# Designing a minibinder for a DUF4065 protein

The target is a DUF4065 domain-containing protein from Moraxella bovis.

Target sequence: MVSSIAVANQFIRLAKQDGKYLTPMQILKLVYIAHGWSYGFFNKPLIDDTIEAWKYGPVIPELYQTIKKYGNTEITQDISYPWLGIGNILNNNQLDDDQQKVVNFVYKKYGHFDGIQLSMLTHQNNTPWSEIFNPHSWGDVIPNHTIHKHYKQLYNQLVATYEQQHSNNQSTIH

Starting binder: MLTEEEAIEKFIELMAKRGISYEVVLDEDGEPIVKSSNPDRPVFPAELVAKFIIDAKDDLADDSKSLFDRQEERRKRRRR

All structures and shifts in binding described here are computed, not measured.

1. The first candidate is F44S/F68V. Binder loop residue F44 rests on target Q117, M120 and L121, while F68 in helix 3 lies against target M25, L28, K29, W54, V59 and Y64. Against the starting binder, the predicted advantage goes heavily to the start, which remains the working design. The candidate cannot be placed reliably, plausibly because two large nonpolar side chains shrink at once.

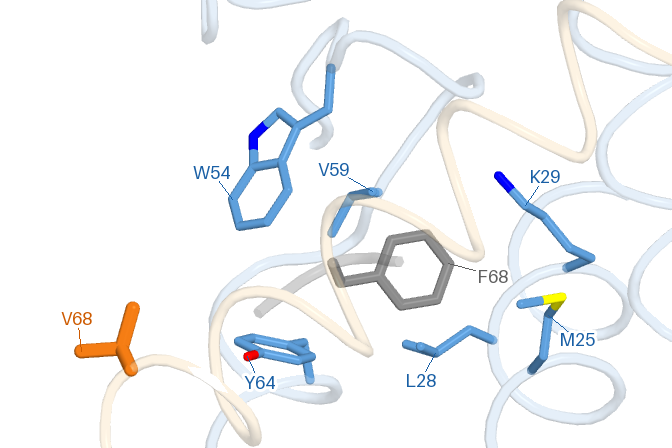
Binder F68V, overlaid on the earlier design's pose near target M25, W54 and Y64, with the old side chain gray, the new one orange and target residues blue. Here and below, any dashes link polar atoms that lie close in one sampled model; only those that persist from model to model count as bonds in the text.

2. Next, L67P/Q71E alters helix 3. L67 touches target M25 and Y56; Q71 touches target W54, K55, Y56 and W138 and hydrogen-bonds to the K55 backbone. Predicted binding is essentially unchanged, so neither change is kept. Proline retains both of leucine's partners and glutamate loses only target Y56, which may explain the tie.

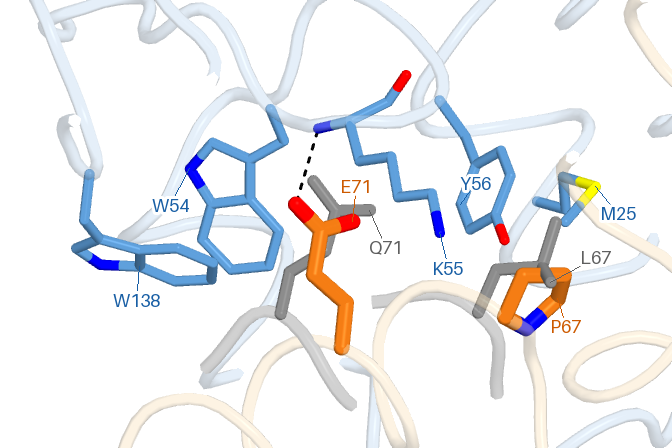
Binder L67P/Q71E beside target M25, W54, K55, Y56 and W138.

3. In R18Y/D40F, helix 1 gives up an arginine that forms a salt bridge with target D114 and touches I116; loop residue D40 only grazes target H112 and F113. The pair renders the binder less sticky in the model and is dropped. No dependable pose emerges. The missing charge pair is a possible cause, as is the added bulk at position 40.

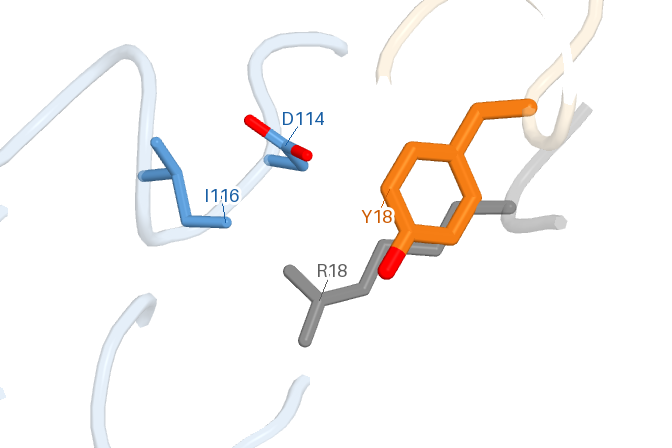
Binder R18Y near target D114 and I116.

4. D63N/R77K swaps a loop aspartate that brushes target N72 and a helix 3 arginine with no lasting target contact. It is predicted to bind neither more tightly nor more loosely, and is set aside. N63 makes a backbone hydrogen bond with target N72 and K77 stays free, suggesting that these mild, peripheral swaps matter little.

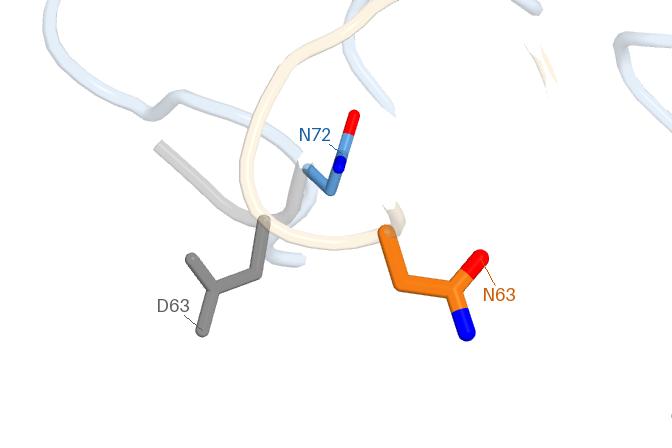
Binder D63N beside target N72.

5. E72K/R77E reverses two charges in helix 3. R77 has no steady partner, but E72 touches target W54, hydrogen-bonds to Y64 and Q65, and forms a salt bridge with K68. Candidate versus working design is a predicted tie, so the working design stays. Neither new residue engages the target steadily. The polar links of E72 seem dispensable, perhaps because water competes for them.

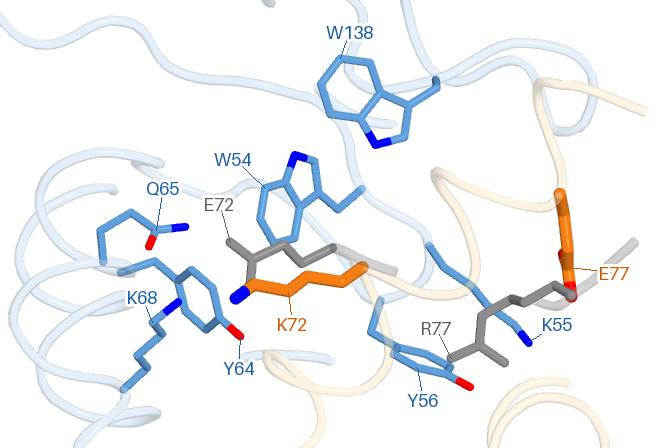
Binder E72K/R77E with target W54, Y64, Q65 and K68.

6. L14V/R18N shortens two helix 1 residues that touch target I116, one of which, R18, also pairs with target D114. The computed outcome is a decline in binding, and both changes are discarded. The model finds no convincing placement. Both candidates lacking R18 have lost ground, hinting that its charge and reach matter, though each carries a second change.

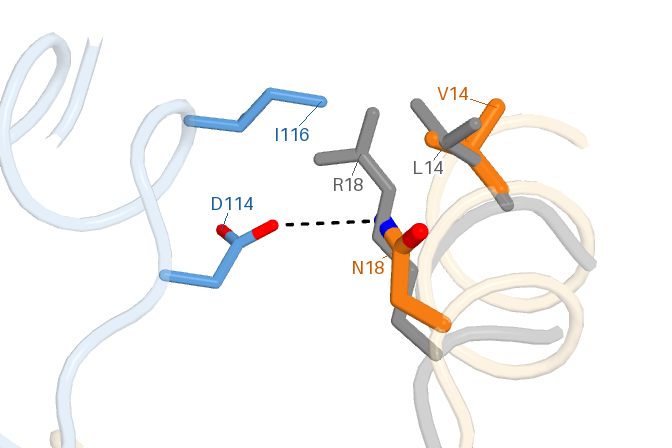
Binder L14V/R18N near target D114 and I116.

7. R41Q/Q71E replaces a loop arginine that hydrogen-bonds to target Q117 and the H112 backbone, along with the glutamine lying on target W54, K55, Y56 and W138. The binder becomes far stickier in the prediction, and this is now the working design. Q41 keeps both hydrogen bonds, while E71 touches only target W54 and K55. These contacts do not explain the gain. A more negative binder may suit nearby target lysines, but Q71E also appeared in the tied second candidate, so neither change can take sole credit.

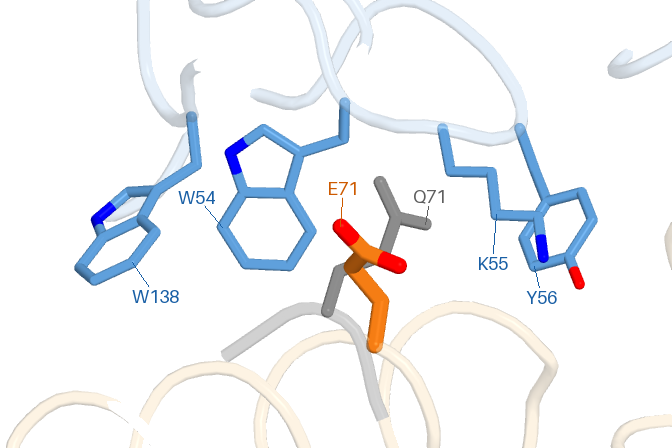
Binder Q71E beside target W54, K55, Y56 and W138.

8. In F52L/D63T, the helix 2 phenylalanine spans target Y56, S119, M120 and H123, and D63 now has a backbone hydrogen bond with target N72. The pair likely makes a far looser binder and is not kept. L52 reaches only target Y56 and M120, and T63 scarcely meets N72. Leucine probably covers too little of this broad patch, although the lost bond may contribute.

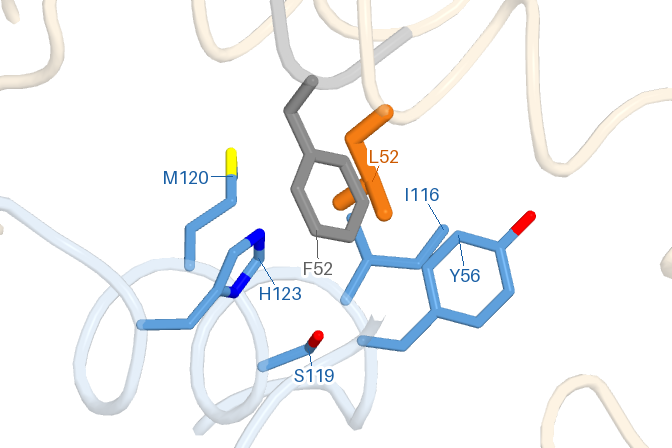
Binder F52L among target Y56, S119, M120 and H123.

9. P42R/S66Q changes two loop residues: P42 sits on target F113 and Q117, and S66 skims target Y64 and N72. The predicted advantage lies overwhelmingly with the working design, which stays. The candidate's pose is uncertain. A long, charged arginine may fit poorly where a rigid proline meets an aromatic ring, but the two changes cannot be separated.

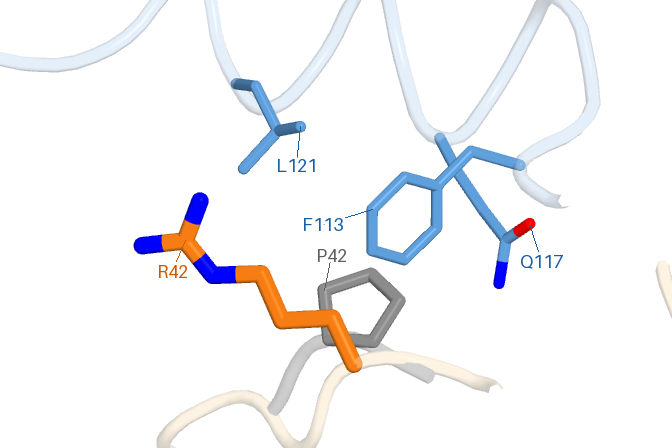
Binder P42R near target F113, Q117 and L121.

10. The next pair is I20L/D69E. Loop residue I20 lies at the fringe of target D114 and Q117, and D69 in helix 3 hydrogen-bonds to target Y64. Modelled binding declines, so the pair is dropped. L20 remains marginal, while E69 touches target Y64 without the hydrogen bond. Its extra carbon may push the carboxylate out of position.

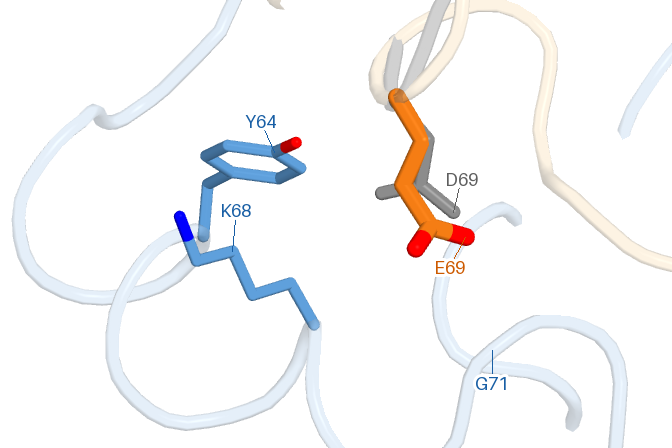
Binder D69E beside target Y64, K68 and G71.

11. E71A/R75Y acts on helix 3, where E71 touches target W54 and K55, and R75 forms a salt bridge with target E52 and lies on W54 and W138. The binder comes out no more or less sticky in the model, and the working design is retained. A71 hardly reaches the target, and Y75 keeps only W138. Binder E72 also picks up target W138, but the contacts leave the tie largely unexplained.

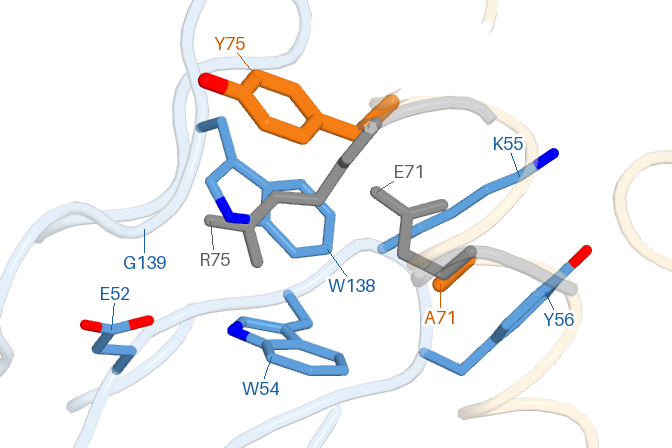
Binder E71A/R75Y near target E52, W54, K55 and W138.

12. In D40T/F68M, D40 now has a backbone hydrogen bond with target H112, and F68 sits among target M25, L28, K29, W54, Y56, V59 and Y64. The pair is expected to bind more tightly and becomes the working design. T40 keeps the bond and also nestles against target H112. M68 loses target K29 and Y56 but holds the rest. The added threonine contact could help, as could a flexible methionine adapting to a nonpolar pocket.

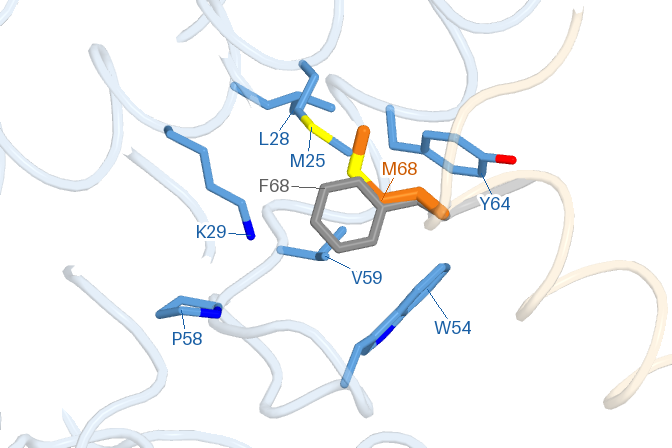
Binder F68M among target M25, L28, W54, V59 and Y64.

13. L48F/D55S changes helix 2, where L48 touches only target Q124 and D55 makes backbone hydrogen bonds with target K55 and Y56. The predicted advantage goes to the candidate, which is carried forward. F48 spreads across target M120, H123 and Q124, while S55 keeps the backbone bond with target K55 and adds another hydrogen bond to it. Wider coverage by the ring is a plausible reason, though serine may share the credit.

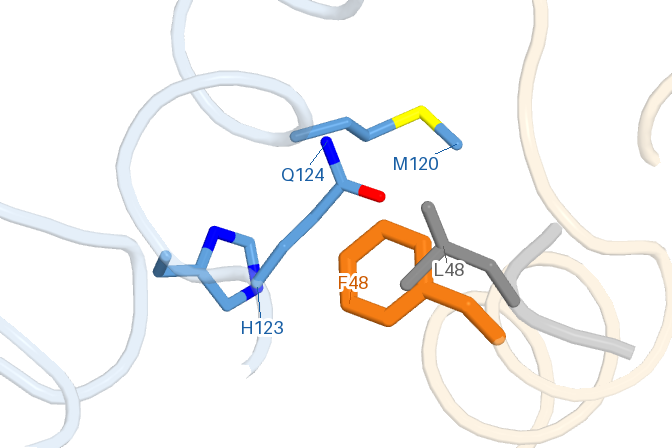
Binder L48F against target M120, H123 and Q124.

14. F52I/R75Y follows. F52 currently covers target Y56, I116, M120 and H123, and R75 leans on target W138. Computed binding falls sharply, and the pair is discarded. I52 touches only target H123, which binder F48 no longer reaches, while Y75 stays on W138. Since R75Y was part of an earlier tie and F52L part of a large loss, the missing ring at position 52 is the likelier cause.

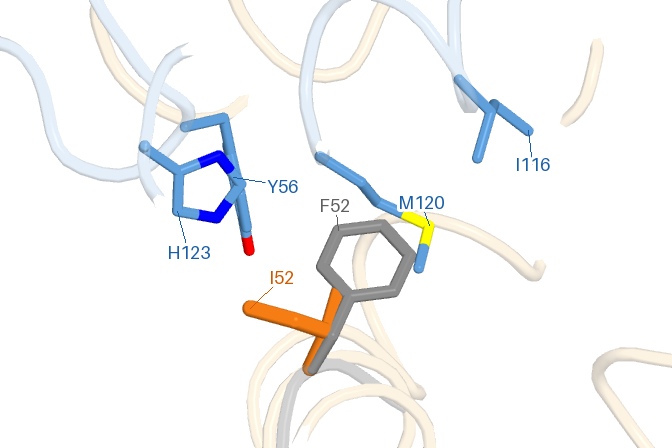
Binder F52I among target Y56, I116, M120 and H123.

15. T40D/F48L restores two starting residues. T40 touches and hydrogen-bonds to target H112, and F48 covers target M120, H123 and Q124. The model renders this binder far less sticky, so T40 and F48 stay. D40 retains just the backbone bond, and L48 just target Q124. This suggests that at least one of the two replaced residues matters greatly, without showing which.

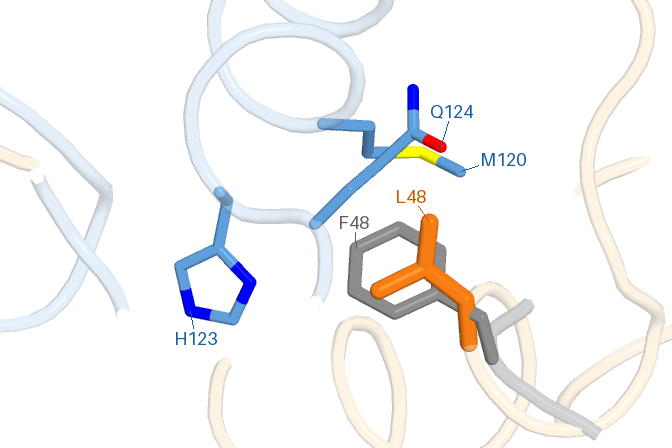
Binder F48L beside target M120, H123 and Q124.

16. In A56L/E71I, the helix 2 alanine rests on target Y56, while E71 touches target W54, K55 and W138 and hydrogen-bonds to the K55 backbone. The pair likely makes a much looser binder and is not adopted. L56 trades packing for a backbone hydrogen bond with target Y56, I71 touches only target W54 and Y56, and binder T40 loses its bonds to target H112. Because alanine at 71 was tolerated in a tie, added bulk shifting the binder seems a better explanation than lost charge.

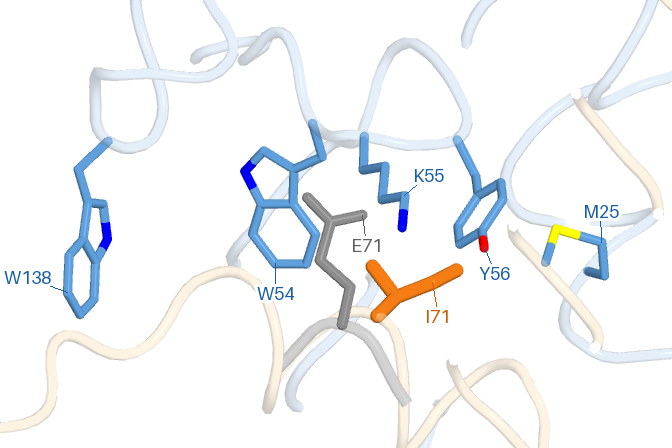
Binder E71I near target W54, K55, Y56 and W138.

The best design overall is candidate 13, which carries D40T/R41Q/L48F/D55S/F68M/Q71E. It is predicted to bind far better than the start, with a confidently modelled interface.

Final binder: MLTEEEAIEKFIELMAKRGISYEVVLDEDGEPIVKSSNPTQPVFPAEFVAKFIISAKDDLADDSKSLMDREEERRKRRRR

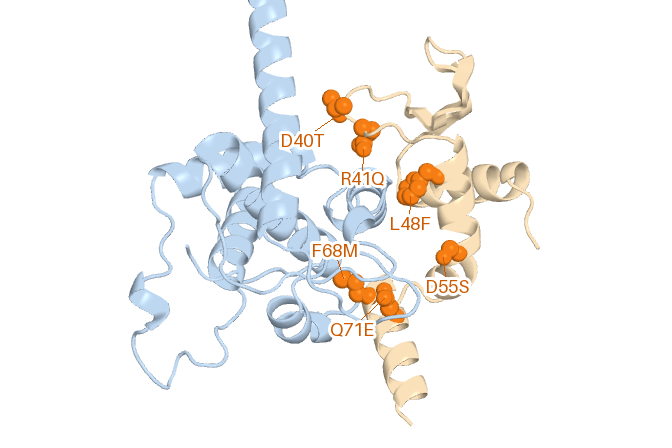
The final complex, with the target pale blue, the binder pale orange and side chains that differ from the start as orange spheres.

The predictions favor broad nonpolar coverage of two target patches, though every change was tested with a partner. Around target I116, M120, L121 and H123, they favor phenylalanine at binder positions 44, 48 and especially 52, with P42 and L14 alongside. In the pocket formed by target M25, L28, W54, V59 and Y64, they favor a sizeable nonpolar residue at binder position 68, such as methionine.

Around these patches, the favored binder has R18 facing target D114, neutral polar T40 and Q41 near target H112 and Q117, S55 and E71 by target K55, a small A56 against target Y56, and a short D69 bonding to target Y64. Binder positions 72, 75 and 77 appear more forgiving. The predictions argue against shrinking the large nonpolar residues, replacing R18 or P42, and adding bulky aliphatic side chains at positions 56 and 71 together.